# Antibody substitutions against a Xanthobacter cupin protein

Our target is the (S)-ureidoglycine aminohydrolase cupin domain-containing protein from Xanthobacter: MMPMRHRIREAAMTVRSIRFDPRPAVEAASSTTVHEWYQDRTGAFSAGFWASHPCEIAVTYEEDEFCVLIEGTVELTDASGHTETYEAGASFLIPSGFTGTWKSVTAVRKFYVVHLPKAPAAQTSTG

We start from this antibody Fv, with its heavy and light chains each numbered sequentially: VH: QVQLLESGAELARPGASVKLSCKASGYLFTFFKMQWVRQRPGQGLEWIGAIIPRADRTRYSQKFKGKATLTADTSSSTASMQLSSLASEDSAVYYCARLFQGLDYWGQGTSVTVSS VL: DIQMTQSPSSLSASLGGKVTITCKANQDIIKFLAWYQHKPGKGPRLLIYYASLLYSGISSRFSGSGSGRDYSFSISNLEPEDAATYYCLQYLKSPWTFGGGTKLEIK

Every structure and binding effect we discuss is a computational prediction, with no measurement behind it.

## Heavy K33S, A55S and D56G

Following heavy K33S, A55S and D56G, the complex shows far poorer predicted binding than our starting design. Heavy K33, in CDR-H1, forms a salt bridge with target E62. In CDR-H2, A55 only grazes the target, and D56 has no lasting contact. The mutant cannot be placed reliably on the target. The missing salt bridge is a natural suspect, but we can't separate the three substitutions, and we keep none.

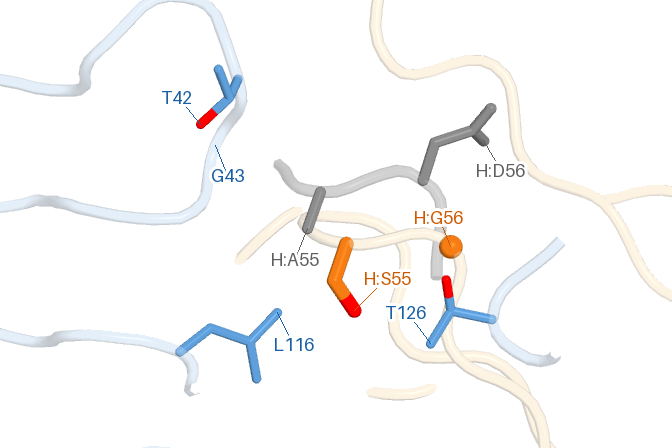
Heavy A55S and D56G near target T42, G43 and L116, with old side chains in gray, new ones in orange and target residues in blue. The close-ups each come from a single predicted structure, whose polar contacts are dashed; the description keeps to bonds found in a majority of the models.

## Heavy R54G

In the presence of heavy R54G, predicted binding appears sharply diminished. This CDR-H2 arginine forms a salt bridge with target E36, hydrogen-bonds to S46 and lies against Q39 and G43. With glycine, we again get no dependable bound structure. Removing the side chain probably costs those contacts and may loosen the loop, so the arginine stays.

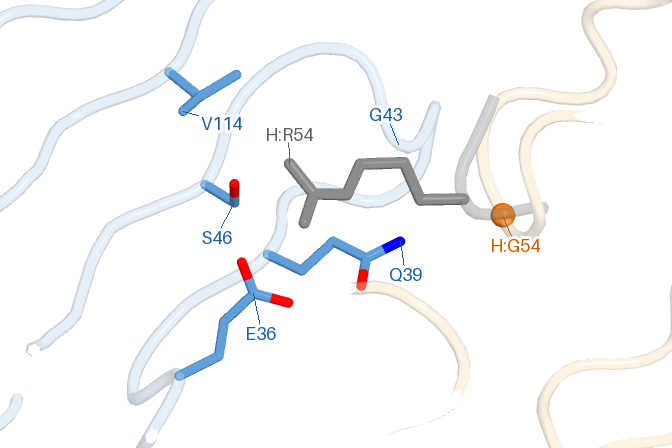
Heavy R54G, laid onto the earlier design's pose, with target E36, Q39, G43 and S46.

## Heavy L28F

Heavy L28F makes predicted binding essentially no different. In CDR-H1, leucine rests against target V34 and E36, and phenylalanine does the same. The larger ring seems to fit without adding much, so the starting design remains the best design so far.

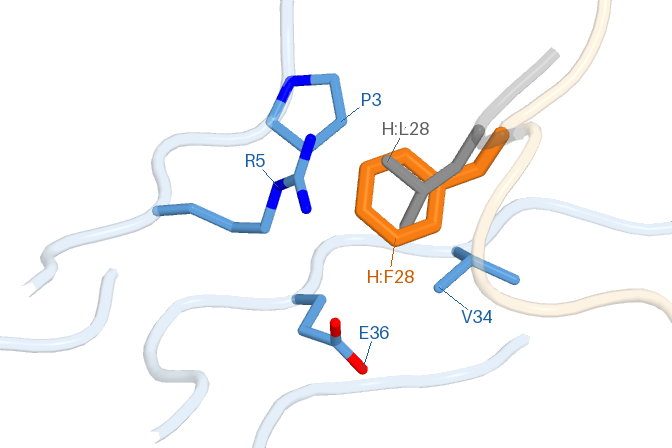
Heavy L28F beside target V34 and E36.

## Heavy T30N

Introducing heavy T30N into the binder decreases its predicted affinity. The CDR-H1 threonine hydrogen-bonds to target E36, whereas asparagine merely brushes Q39. Nearby contacts rearrange too, with heavy F31 gaining target E36 but losing W50. Being polar is apparently not enough here: the side chain has to engage the glutamate. We leave this mutant behind.

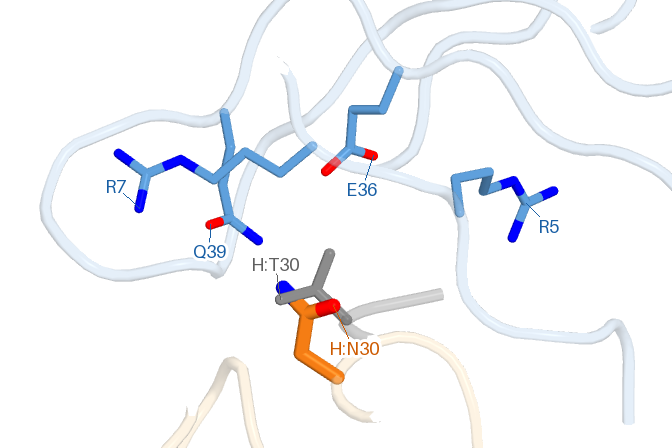
Heavy T30N with target E36 and Q39.

## Heavy T30R and F31W, light L53H

Bottom line on heavy T30R and F31W with light L53H: improved predicted binding. Heavy R30 replaces the hydrogen bond to target E36 with a salt bridge and also lies against Q39, while heavy R54 gives up its own bridge to E36. Heavy W31 keeps the old ring's contacts with target V34 and W50 and now hydrogen-bonds to Y112. In CDR-L2, light H53 adds a hydrogen bond to target E56, which leucine could only rest against.

Each substitution supplies a plausible polar partner, though we can't divide the credit. All three go into the best design so far.

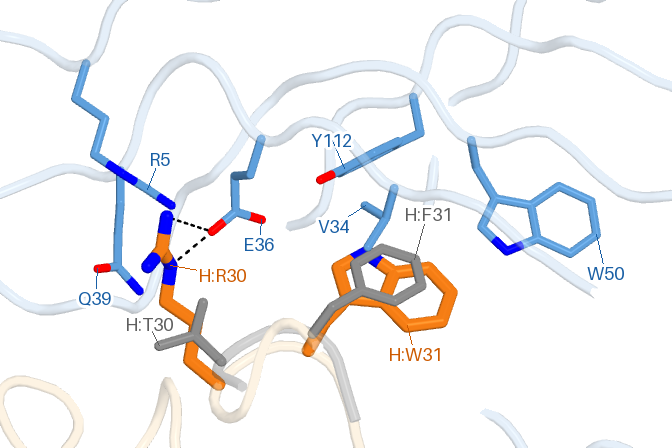
Heavy F31W and T30R among target V34, E36, Q39, W50 and Y112.

## Light Y50L

Following light Y50L, the complex shows improved predicted binding. The CDR-L2 tyrosine lies over target E56, A58 and T101. Leucine keeps these and adds I57. Elsewhere, heavy F100 gains target W50 and light F32 loses V59. A branched aliphatic side chain probably fits this strand surface more closely than a flat ring does. We carry it forward.

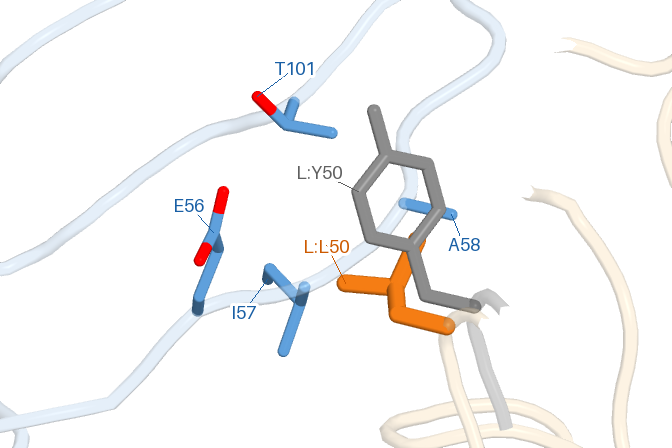
Light Y50L against target E56, I57, A58 and T101.

## Light L50A

In the presence of light L50A, predicted binding appears greatly diminished. Leucine covers target E56, I57, A58 and T101, and with only a methyl group in its place, no reliable bound arrangement emerges. So the earlier gain is unlikely to be just about getting smaller. The site seems to need enough nonpolar bulk to fill it, and we keep leucine.

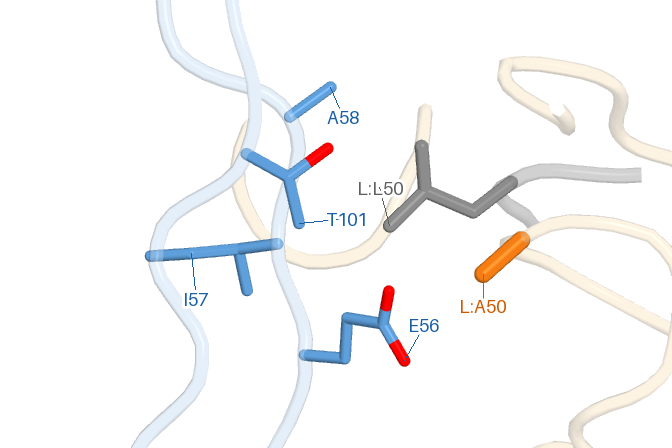
Light L50A with target E56, I57, A58 and T101.

## Heavy L28F, I52L and F100V

Together, heavy L28F, I52L and F100V make predicted binding weaker. Heavy F28 adds target E36 to its contact with V34. In CDR-H2, position 52 trades contact with target E62 for a glancing touch on L116. In CDR-H3, F100 sits against target T32, W50 and I57, but valine scarcely reaches T32. Losing that ring is a plausible cost, although this mutant doesn't isolate it. We discard the set.

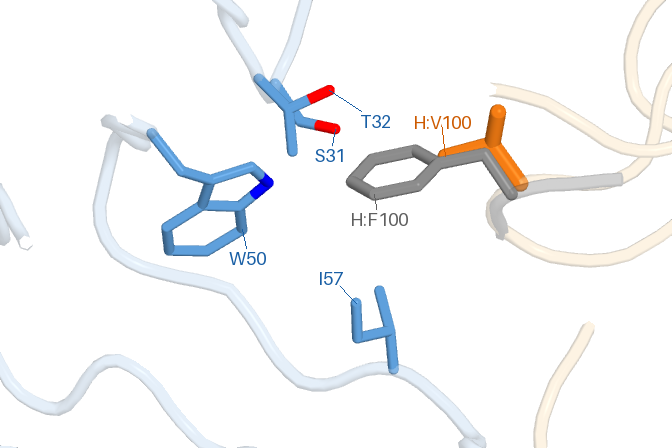
Heavy F100V near target S31, T32, W50 and I57.

## Heavy R30Q

Introducing heavy R30Q into the binder decreases its predicted affinity. The salt bridge with target E36 disappears, and glutamine only skims E36 and Q39. Heavy F100 also loses target W50. As with asparagine earlier, a neutral amide fails to engage the glutamate, which suggests that the arginine's charge and reach matter. We retain R30.

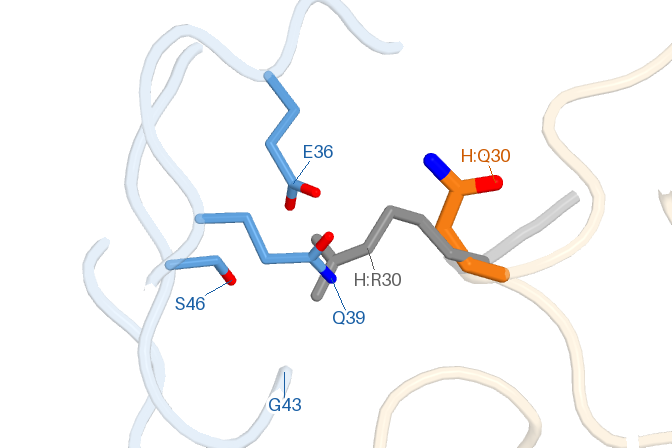
Heavy R30Q near target E36 and Q39.

## Heavy R54K and R59P, light L50F

Bottom line on heavy R54K and R59P with light L50F: much poorer predicted binding. Heavy position 54 exchanges contact with target V114 for a salt bridge with E63. But proline at heavy 59, also in CDR-H2, removes a bridge to target E62, and heavy R57 loses its E62 bridge too. Light F50 keeps target A58 and T101 while letting go of E56 and I57. The new charge pair apparently can't offset these losses, and we take nothing forward.

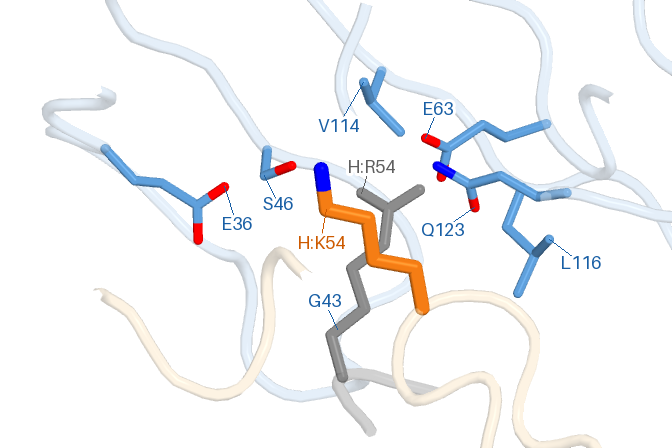
Heavy R54K with target E36, E63, V114 and L116.

## Heavy R54E

Following heavy R54E, the complex shows impaired predicted binding. The arginine's contact with target V114 gives way to a hydrogen bond from glutamate to Q39, and heavy F100 loses target W50. With target E36 and E63 nearby, a negative charge is probably unwelcome even when it finds a partner. Arginine stays.

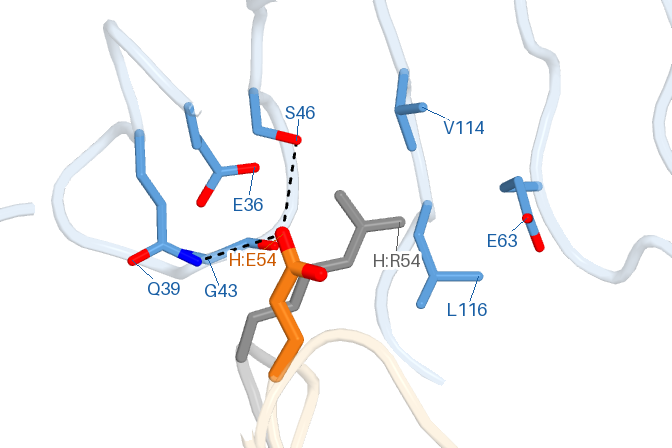
Heavy R54E among target E36, Q39, E63 and V114.

## Heavy R30T, light L50Y and Y91N

In the presence of heavy R30T with light L50Y and Y91N, predicted binding appears severely diminished. The first two restore starting residues: heavy T30 lacks the salt bridge to target E36, and light Y50 misses target E56 and I57. In CDR-L3, light Y91 leans on target A58, whereas asparagine holds no lasting contact. The reversions agree with what we have seen, but they hide how much Y91 matters by itself. We set this mutant aside.

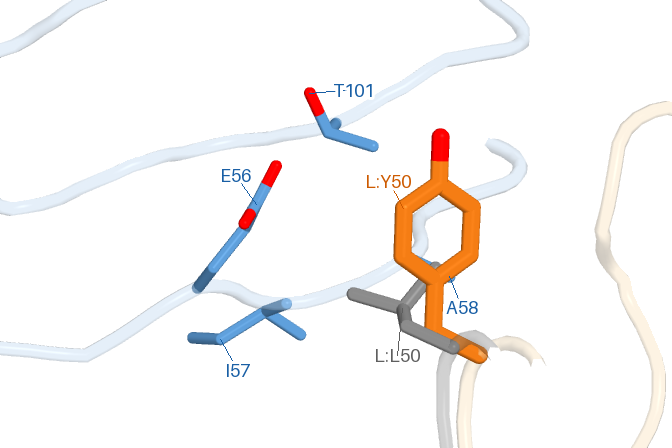
Light L50Y over target E56, I57, A58 and T101.

## Heavy L28Y, F32D and R57V

Together, heavy L28Y, F32D and R57V make predicted binding stronger. Heavy Y28 keeps target V34 and reaches E36, with a hydrogen bond that neither leucine nor phenylalanine can offer. The other two substitutions give contacts up. In CDR-H1, D32 loses the old ring's contact with target T32. In CDR-H2, V57 stays against target L116 but drops the salt bridge with E62 and a hydrogen bond to the P117 backbone.

The tyrosine hydroxyl may help, but the contacts don't fully explain the gain. We adopt all three as the best design so far.

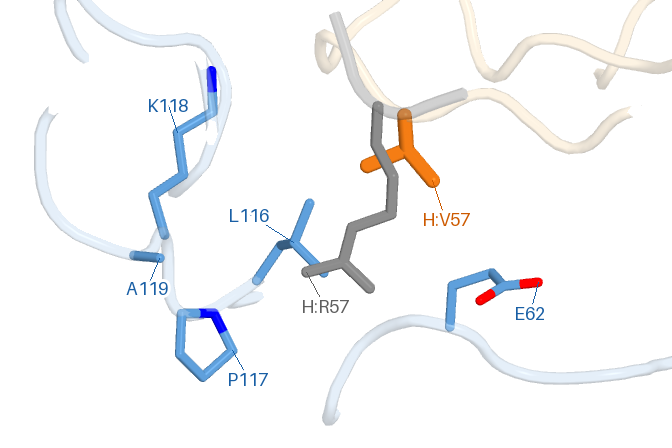
Heavy R57V beside target E62, L116 and P117.

## Heavy Y28K and R59K, light Y49H

Introducing heavy Y28K and R59K with light Y49H decreases predicted affinity. Heavy K28 keeps target V34 but loses E36. Heavy K59 abandons the salt bridge with target E62 for the tail at T124 to T126, where it hydrogen-bonds to the backbone. Light framework position 49 only grazes target E56 either way. The whole binder also shifts, so blame is hard to assign, though tail contacts may be a poor trade for the glutamates. We keep none of these.

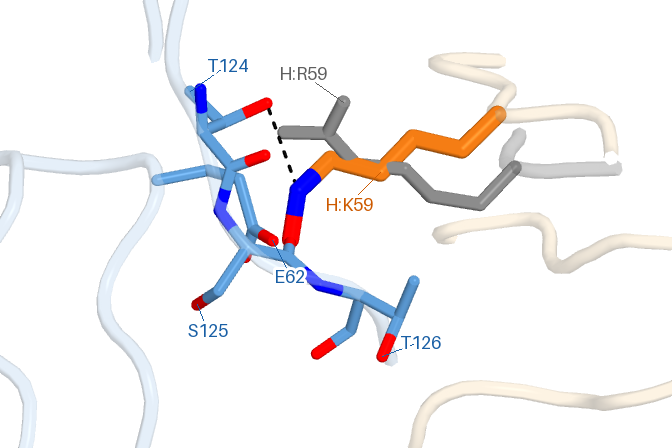
Heavy R59K with target E62, T124, S125 and T126.

## Heavy Q101M

Bottom line on heavy Q101M: predicted binding about the same. This CDR-H3 glutamine skims target C55, E56 and I57, and methionine is just as loosely placed near S31, E56 and I57. The position seems peripheral in this design, so the best design so far stands.

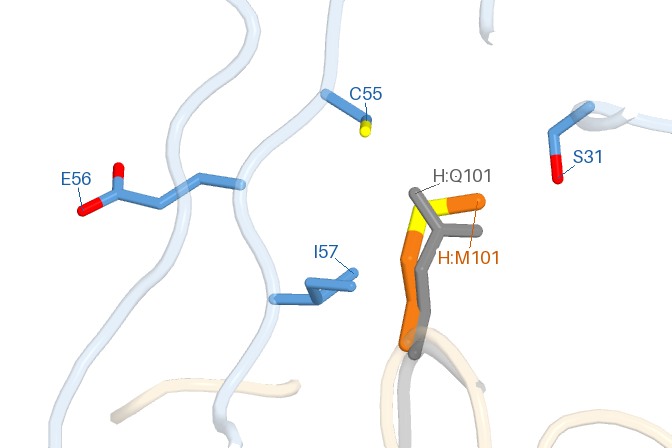
Heavy Q101M near target S31, C55, E56 and I57.

## Heavy I52L

Following heavy I52L, the complex shows improved predicted binding. Isoleucine contacts target E62, while leucine lies against both E62 and E63. Heavy K33 also regains its salt bridge with E62. Moving the side chain's branch probably lets this acidic loop settle more snugly. Remember that this substitution appeared in a losing mutant, on an earlier background and alongside heavy L28F and F100V: a failed combination doesn't condemn each member. We keep it.

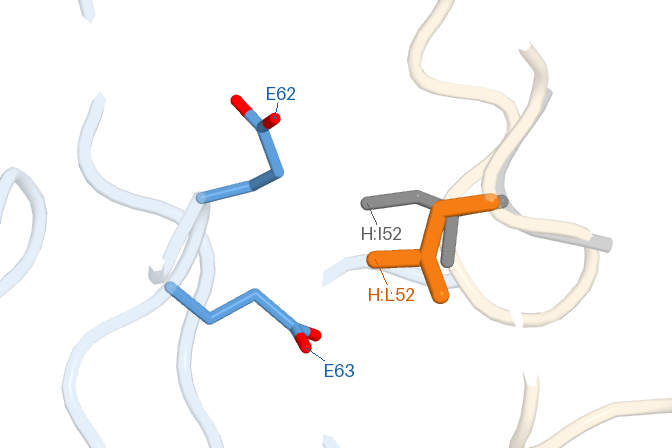
Heavy I52L against target E62 and E63.

## What this target wants

That brings us to the best design overall, predicted to bind far better than the start and with a confidently modelled interface. It carries heavy L28Y, T30R, F31W, F32D, I52L and R57V, plus light Y50L and L53H.

Here is its sequence: VH: QVQLLESGAELARPGASVKLSCKASGYYFRWDKMQWVRQRPGQGLEWIGAILPRADVTRYSQKFKGKATLTADTSSSTASMQLSSLASEDSAVYYCARLFQGLDYWGQGTSVTVSS VL: DIQMTQSPSSLSASLGGKVTITCKANQDIIKFLAWYQHKPGKGPRLLIYLASHLYSGISSRFSGSGSGRDYSFSISNLEPEDAATYYCLQYLKSPWTFGGGTKLEIK

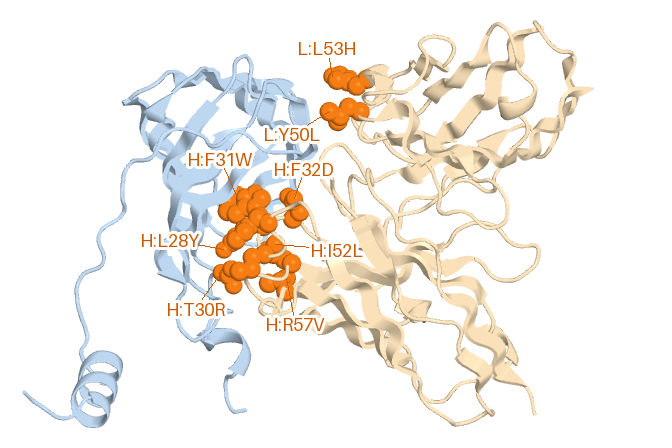
The final complex, with the target in pale blue, the binder in pale orange and side chains that differ from the start as orange spheres.

The predictions favor positive charge facing the target's glutamates. Heavy R30 pairs with target E36, which also accepts a hydrogen bond from heavy Y28. At the acidic loop, heavy K33 and R59 pair with target E62, and heavy R54 now pairs with E63, with leucine preferred to isoleucine at heavy 52 beside them.

On the strands, they favor well-fitted nonpolar side chains, above all leucine at light 50 over target E56, I57 and T101. Aromatic rings cover much of the rest: heavy W31 on target V34, W50 and Y112, heavy F100 on T32 and I57, and light F32 and Y91 on A58. Light H53 gives target E56 a hydrogen-bond partner. These rings and the histidine have less direct support, since none is tested alone.

The predictions argue against neutral amides at heavy 30, glycine or glutamate at heavy 54, and alanine or a return to tyrosine at light 50. More tentatively, they also discourage shrinking heavy F100 or giving up the heavy K33 and R59 salt bridges to target E62.